The site on this archaeal NUDIX domain-containing protein posed a problem of mixed chemistry. Its N-terminal helix, rich in valine and leucine, offered few polar handles, while the neighbouring loops carried charges and exposed backbone. A binder had to fit closely around the greasy helix and also suit its polar surroundings.

Target sequence: MALVKVVVVLARIYPERPLVGVGGVVFNGGKVLIVKRGSEPSYGRWSIPGGLVNLGETAAEACAREVAEETGIIVKVGEVVDVCDYIERDDDGRVRFHYVIIDFLAEPVGGSLRAGSDALDAKFVDVEELMNYDFTRTTRKVFAKLGWLKE

Starting minibinder, 90 residues: SAEQRGKRLARRLEEAIARGSPEADRLTIQVSMIIARQLFRARRDSGKINADVLDFFRPALEFLRDALARQGGNPDAREAYDALEDILNQ

Folding the sequences together gives this model.
């Protein structure tokens, strides 16, 4: 338990180069897929499903894989919605975290909705109701870009 | 990926400890060296591991170091022990 968390943080802290992340804006019929985080940082907040790109897969493949792993939903990955940078520096000005995050629009095409191992909940929500959820900063940003939340 | 391999090994170690499996000794060495190599890389690039970062890792480092100490006579365990001790005493 504690050792798994330690290894995860260690793999991402003070990286030799930016890490590439992806997120899936899984949208159909006025509803978007969101997941409730079951781990730190931001435990208990909502986000779009996503994770890091593994060596040997494309960003789109990583997006589909992460959506399926976290939610059980199989998607057709579409266009890029946003590319953003997450850079955090320590007190000495050294880069502690650096992610380049690619968010895709995606369409559900199969699977059965369930919360994956790292998620407390997963659900499709009307975009008109998104203001009722406490989202991570990066998720709020992409939803604002899509016009679904106020900036 | 290296992160996914590390997670798998760490999970296996936690399970092996819980069961009292003899595999725990070997997995302790493997997980310790993964952690040490990454922390060495961070120190090499920035000169010193940031104090709050070290404090985050310290309970895990001390746990692994103490487990390695109980494997007297194994040169791989000694190498891992020395690596963790160097980090803890920087």
């Amino acid at each position: 338990m504690a050792l798994v968390k330690v290894v995860v943080v260690l793999a991402r802290i003070y990286p030799e180069r930016p890490l590439v992340g992806v997120g899936g804006v899984v949208f159909n019929g006025g509803k978007v897929l969101i997941v409730k985080r079951g781990s730190e940082p931001s435990y208990g907040r909502w986000s779009i499903p996503g994770g890091l790109v593994n060596l040997g897969e494309t960003a789109a493949e990583a997006c589909a894989r992460e959506v399926a792993e976290e939610t059980g939903i199989i998607v057709k990955v579409g266009e890029v919605v946003d590319v953003c940078d997450y850079i955090e520096r320590d007190d000495d000005g050294r880069v502690r975290f650096h992610y380049v995050i690619i968010d895709f629009l995606a369409e559900p095409v199969g699977g059965s909705l369930r919360a994956g191992s790292d998620a407390l909940d997963a659900k499709f929500v009307d975009v008109e109701e998104l203001m009722n959820y406490d989202f991570t900063r990066t998720t709020r940003k992409v939803f604002a870009k899509l016009g679904w939340l106020k900036e | 990926s290296a992160e996914q391999r590390g997670k798998r090994l760490a999970r296996r170690l936690e399970e092996a400890i819980a069961r009292g499996s003899p595999e725990a000794d070997r997995l302790t060495i493997q997980v310790s060296m993964i952690i040490a190599r990454q922390l060495f890389r961070a120190r090499r690039d920035s000169g010193k591991i940031n104090a709050d970062v070290l404090d985050f890792f310290r309970p895990a480092l001390e746990f692994l170091r103490d487990a390695l100490a109980r494997q007297g006579g194994n040169p791989d365990a000694r190498e891992a022990y020395d690596a963790l001790e160097d980090i803890l005493n920087q």

No experiment stands behind these structures or binding outcomes; all are predictions. Each variant was made from the current lead and compared with it. Mutations are always in the binder, and target residues are identified as such.

## Variant 1: V53Q

Owing to V53Q, the complex was predicted to weaken. V53, in helix 3, had rested against target I13, whereas the glutamine variant could not be placed reliably. A longer, polar side chain probably suited this hydrophobic spot less well than compact valine. The starting design remained the current lead.

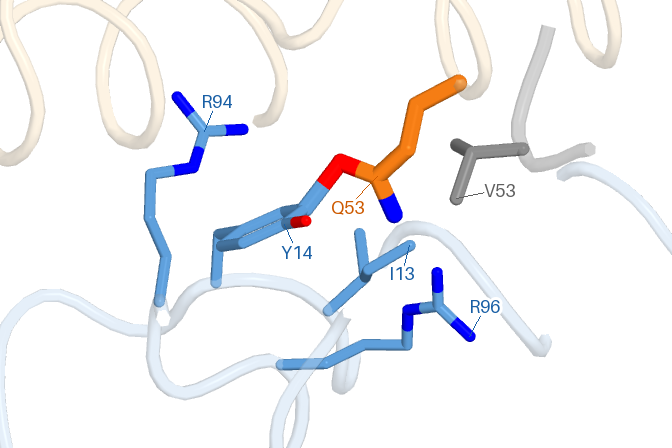
V53Q near target I13, Y14, R94 and R96, with the old side chain gray, the new one orange and target residues blue. The close-ups each come from a single predicted structure, whose polar contacts are dashed; the text follows the consensus of the predictions, so the two can differ.

## Variant 2: E14K

With E14K in place, the binder was expected to bind far worse. E14, in helix 1, had lain against target L3 and hydrogen-bonded to its backbone; lysine gave no dependable pose. The start of a helix exposes backbone NH groups and generally favors a nearby negative charge, so charge reversal was a likely cause.

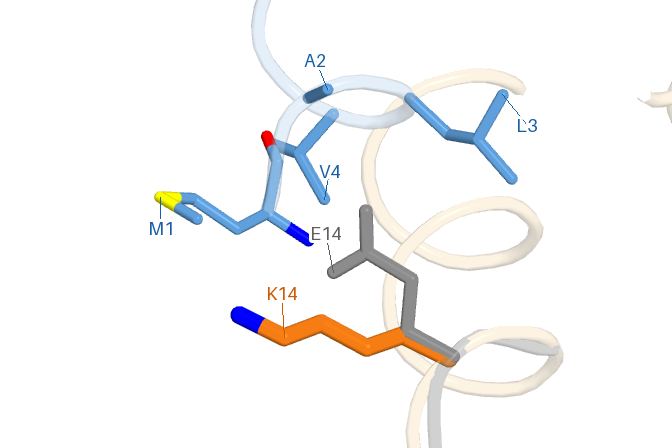
E14K, laid onto the earlier design's pose, beside target M1, A2, L3 and V4.

## Variant 3: F57V

Predicted binding improved after F57V. In helix 3, phenylalanine had touched target V6 and L10, and valine kept only the latter. Meanwhile binder F56 picked up target V6, binder Q38 hydrogen-bonded to the backbone of target V7, and target R94 traded contact with binder S46 for a bond to the binder's A42 backbone. The smaller residue may have let the helices settle together better. This became the current lead.

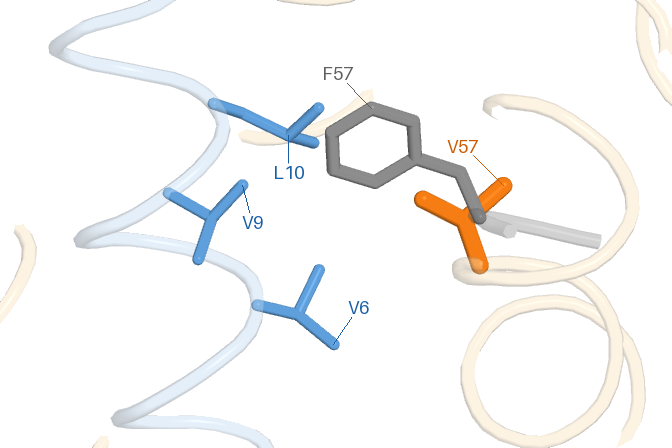
F57V with target V6, V9 and L10.

## Variant 4: I35L

For the binder carrying I35L, modelled association was strongly disfavored relative to the current lead. I35, in helix 2, had sat against target V6 and V7, and no trustworthy arrangement emerged with leucine. Since the two side chains are isomers, shape presumably mattered here beyond hydrophobicity alone.

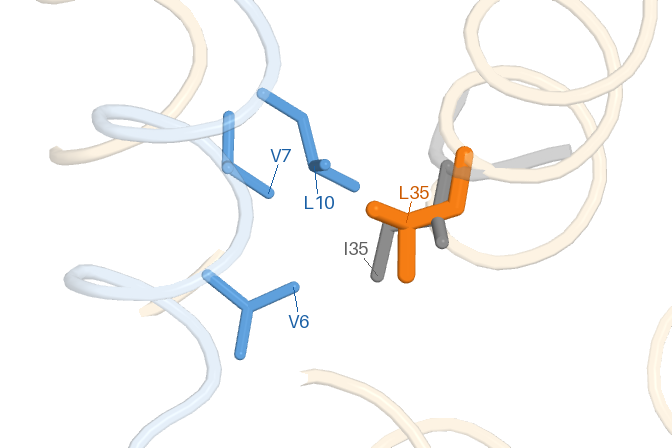
I35L, superimposed on the earlier design's pose, with target V6, V7 and L10.

## Variant 5: Q4E+K7E+I35L

Owing to Q4E+K7E+I35L, the predicted complex weakened greatly, and its geometry became uncertain. In helix 1, Q4 had grazed target N54 and K7 had lain across target V4 and V8. I35L had already been very damaging alone, so the effect of the glutamates could not be judged.

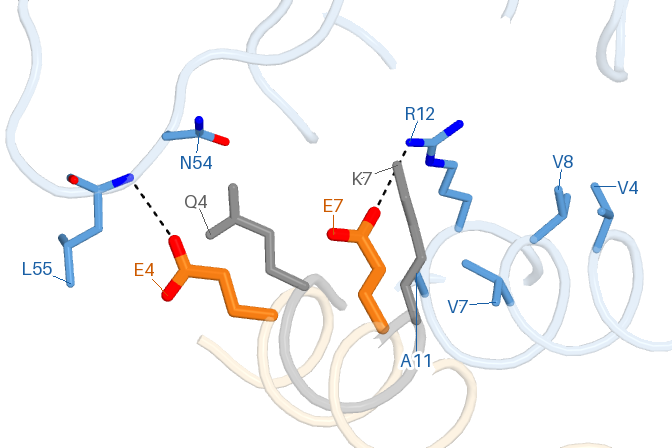
The Q4E and K7E mutations, with target residues including V4, V8, R12 and N54.

## Variant 6: A42I

With A42I in place, the binder bound better in the prediction. A42, in helix 2, had touched target Y14 and bonded through its backbone to target R94; isoleucine gave up that bond but reached both I13 and Y14 of the target. Binder R41 and R44 gained salt bridges to target E16, and R41 also bonded to the target's I13 backbone, while binder Q38 lost its bond to target V7. The added hydrophobic bulk plausibly seated this loop better. A42I joined F57V in the current lead.

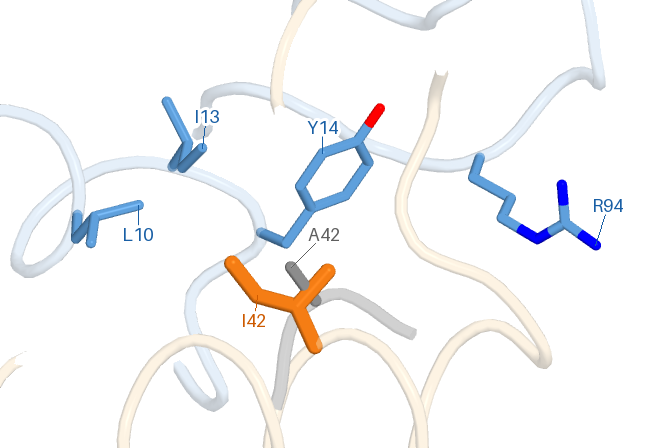
A42I among target L10, I13, Y14 and R94.

## Variant 7: V53Y

Computed binding fell sharply after V53Y. Tyrosine still met target I13, as valine had, but contacts shifted elsewhere. Binder K7 left target V4 and binder R44 lost its salt bridge to target E16, while binder D45 and S46 found target R94 and Y14, respectively. Taken with V53Q, this suggested that the position had little tolerance for larger, more polar residues.

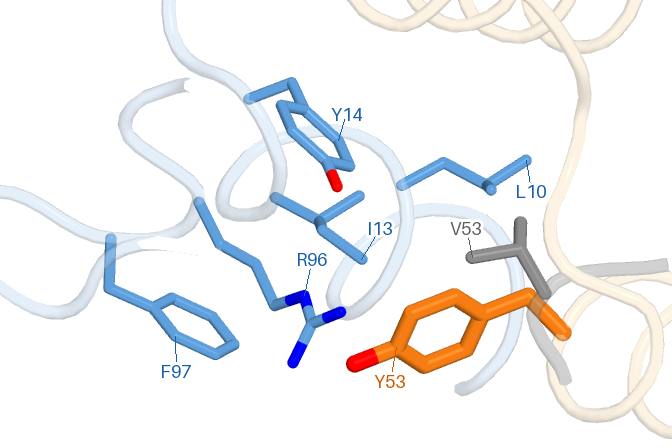
V53Y with target L10, I13, Y14, R96 and F97.

## Variant 8: F56Y

For the binder carrying F56Y, predicted association was on par with the current lead. The helix 3 ring still covered target V6 and V9 but no longer target K5, and binder K7 slipped off target V4. The hydroxyl seemed to offer no net benefit, and phenylalanine stayed.

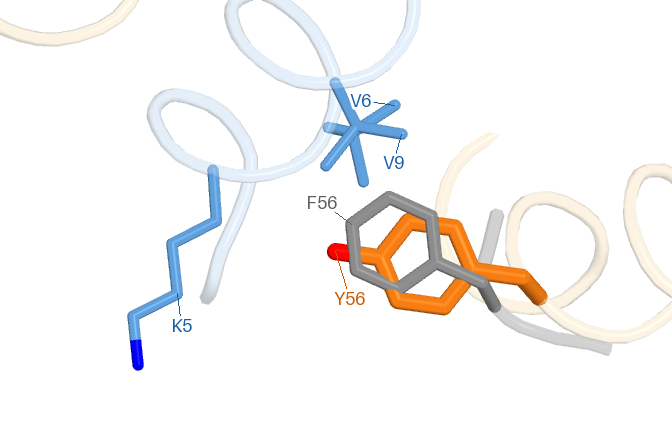
F56Y beside target K5, V6 and V9.

## Variant 9: K48H

K48H left the modelled complex about as stable as before. K48, in the loop between helices 2 and 3, had formed a salt bridge with target D92 while lying near the like charge of target R94. Histidine instead hydrogen-bonded to that arginine. The gains and losses may have cancelled, and the mutation was not kept.

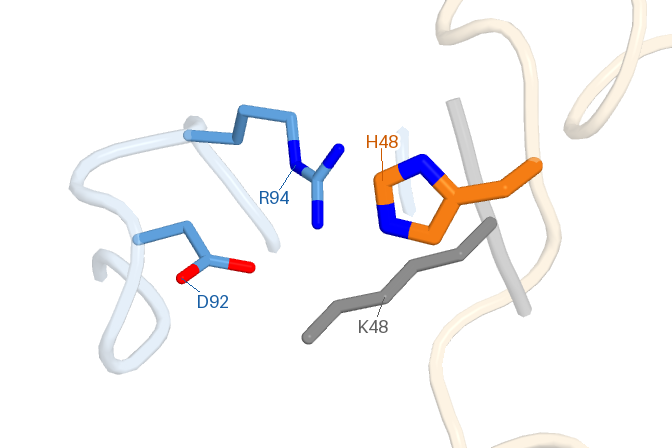
K48H with target D92 and R94.

## Variant 10: L39D

With L39D in place, the binder was expected to bind worse. L39, in helix 2, had leaned on target L10, whereas aspartate found no lasting partner. Binder I35 also lost target V6, binder S46 lost target R94, and the salt bridge from binder R41 to target E16 disappeared. A short, charged side chain was probably a poor match for the target's leucine.

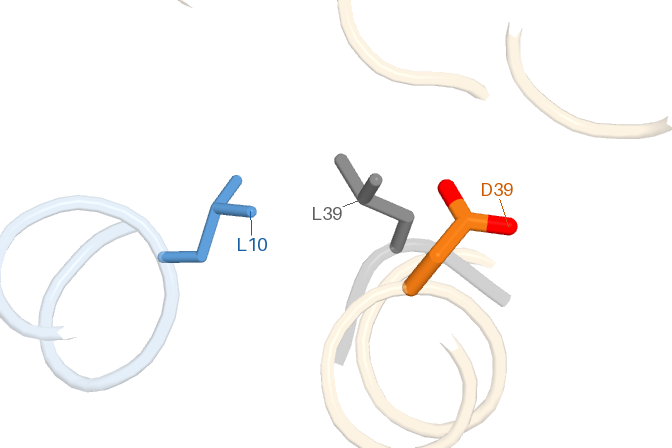
L39D next to target L10.

## Variant 11: F56L

Predicted binding was essentially unchanged after F56L. Of target K5, V6 and V9, leucine retained only V9. Binder I42 and V53 lost target I13 and binder K7 lost target V4, while binder N50 gained a hydrogen bond to target D90. An aromatic ring thus appeared dispensable here, though the current lead kept it.

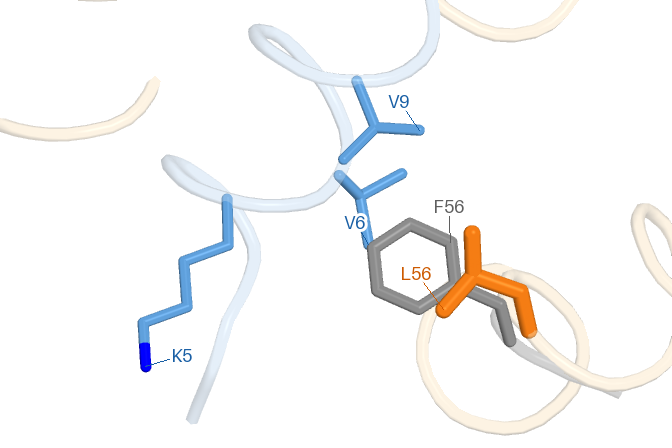
F56L alongside target K5, V6 and V9.

## Variant 12: Q4H

For the binder carrying Q4H, computed association roughly matched the current lead. Glutamine had only brushed target N54, whereas histidine lay against it and formed a hydrogen bond. Such polar contacts often earn little because water competes for them, which may have applied here. Q4 was retained.

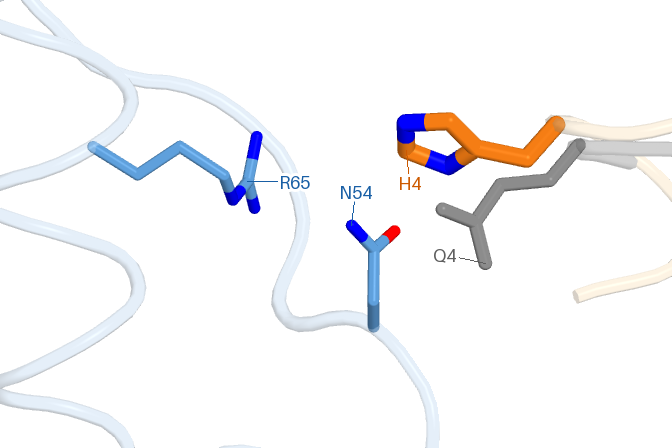
Q4H near target N54 and R65.

## Variant 13: R41M+K48Q+N50L

Owing to R41M+K48Q+N50L, the complex was predicted to weaken substantially. R41, in helix 2, had hydrogen-bonded to the backbone of target I13 and Y14 and paired with target E16; methionine merely rested against that glutamate. In the binder's loop, Q48 lost the salt bridge to target D92, and L50 replaced a hydrogen bond to target Y14 with packing against target Y14 and D90. Losing the arginine's polar network was an attractive explanation, but none of these mutations was tested alone.

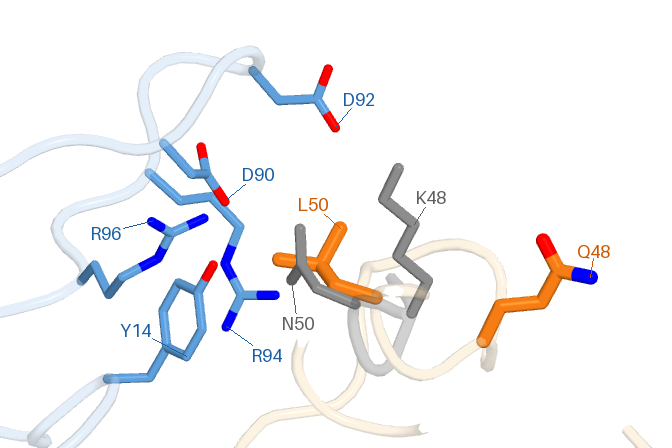
The K48Q and N50L mutations with target Y14, D90, D92, R94 and R96.

## Variant 14: G6V+S46L+N50P

With G6V+S46L+N50P in place, the binder was predicted to bind better. In helix 1, valine settled against target V7, which glycine had scarcely reached. At the end of helix 2, L46 kept touching target R94, lost the backbone hydrogen bond to it and added contact with target Y14. P50 lay against that same tyrosine, replacing asparagine's hydrogen bond.

Binder V53 also moved from target I13 to Y14, binder I42 lost both, and binder Q38 bonded to the backbone of target L10. Better nonpolar coverage of target V7 and Y14 may have produced the gain, though no single mutation could be credited. All three entered the current lead.

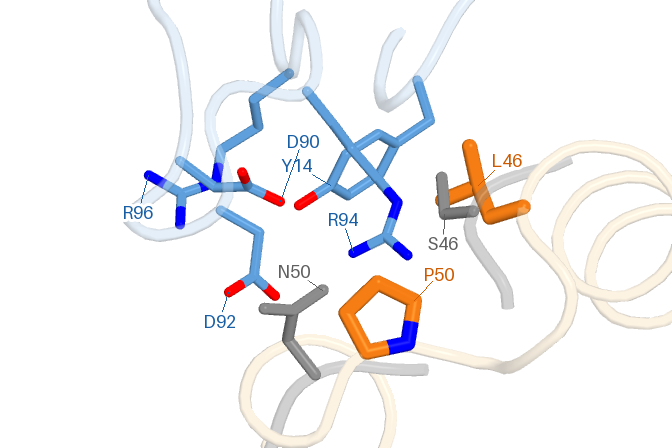
The S46L and N50P mutations with target Y14, D90, D92, R94 and R96.

## Variant 15: R11G

Modelled binding was about the same after R11G. Arginine and glycine alike only skimmed target V4 from helix 1, so there was apparently little to lose. Glycine often destabilizes helices, but no clear cost showed here. The mutation was not carried forward.

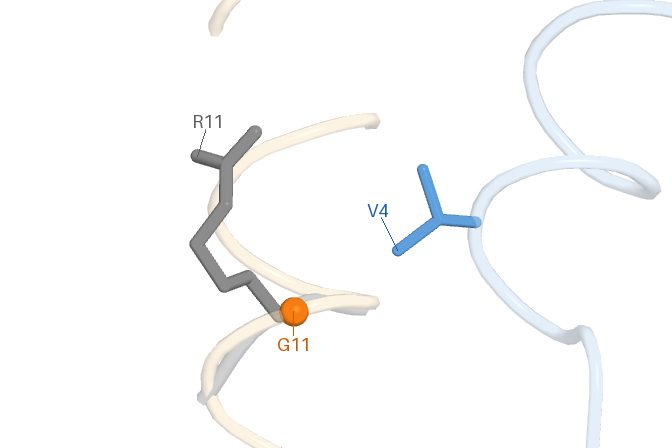
R11G near target V4.

## Variant 16: E14D

For the binder carrying E14D, predicted association was level with the current lead. Glutamate had hydrogen-bonded to the backbone of target L3 and V4, while the shorter aspartate made only glancing contact with target M1, L3 and V4. Set beside E14K, this suggested that negative charge near the helix start mattered more than those particular bonds. E14 stayed.

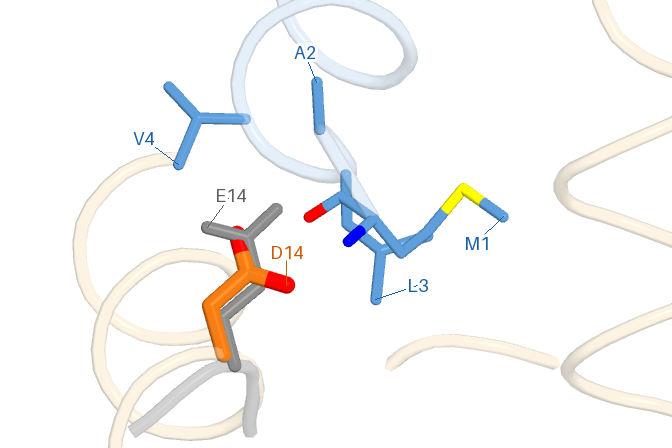
E14D beside target M1, A2, L3 and V4.

## Variant 17: A51P

With A51P, the computed complex held together about as before. Neither residue engaged the target consistently. The position lay at the start of helix 3, where proline is usually accommodated, which may explain the tolerance. Alanine was kept.

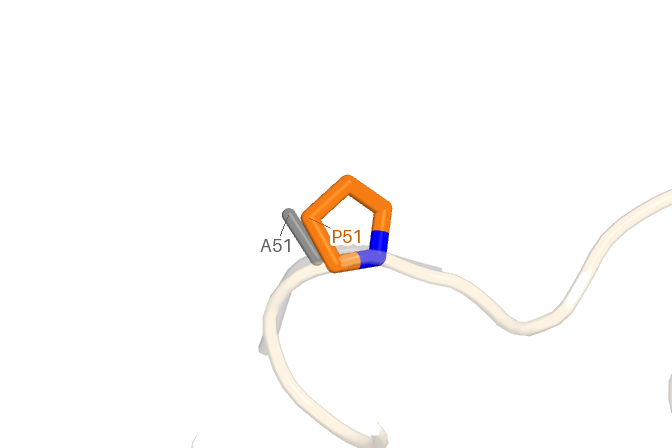
A51P, with no target residue close enough to be drawn.

## Variant 18: K48H

With K48H in place, this time alongside L46 and P50, the binder was expected to bind about equally well. In this background lysine lacked its salt bridge to target D92 but still sat near target R94, which histidine hardly touched. Easing that repulsion seemed to be worth little, and the current lead stood.

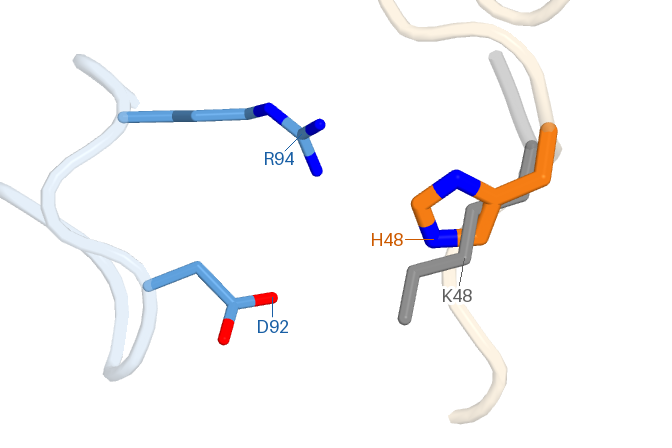
K48H near target D92 and R94.

## What this target wants

The best design overall came from variant 14 and carried G6V+A42I+S46L+N50P+F57V. It was predicted to bind far better than the start, with a confidently modelled interface.

Final sequence: SAEQRVKRLARRLEEAIARGSPEADRLTIQVSMIIARQLFRIRRDLGKIPADVLDFVRPALEFLRDALARQGGNPDAREAYDALEDILNQ

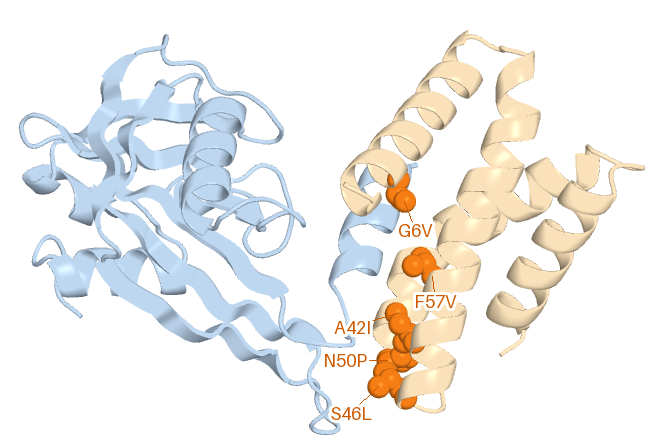
The whole final complex, with the target pale blue, the binder pale orange and side chains that differ from the start as orange spheres.

The predictions favored a closely fitted hydrophobic surface around the target's N-terminal helix. Binder A10, L13 and L64 met target L3, binder V6 and I35 covered target V7, and binder I35, L39 and V57 gathered around target L10. Shape counted: isoleucine was much preferred to leucine at binder position 35, and valine was preferred to phenylalanine at 57, whereas 56 accepted phenylalanine, tyrosine or leucine. At the following target loop, the favored design set binder L46, P50 and a compact V53 around target Y14. Isoleucine was favored over alanine at binder position 42, although its direct contacts did not persist.

Around that core, the predictions favored an acidic residue at binder position 14, facing the start of the target helix. Less certainly, they favored keeping binder R41 to bond with the backbone of target Y14. Individual changes at binder positions 4, 11, 48 and 51 made little difference. The binder changes they argued against were lysine at 14, leucine at 35, aspartate at 39, a larger and more polar residue at 53, and replacing R41, K48 and N50 together with less polar side chains.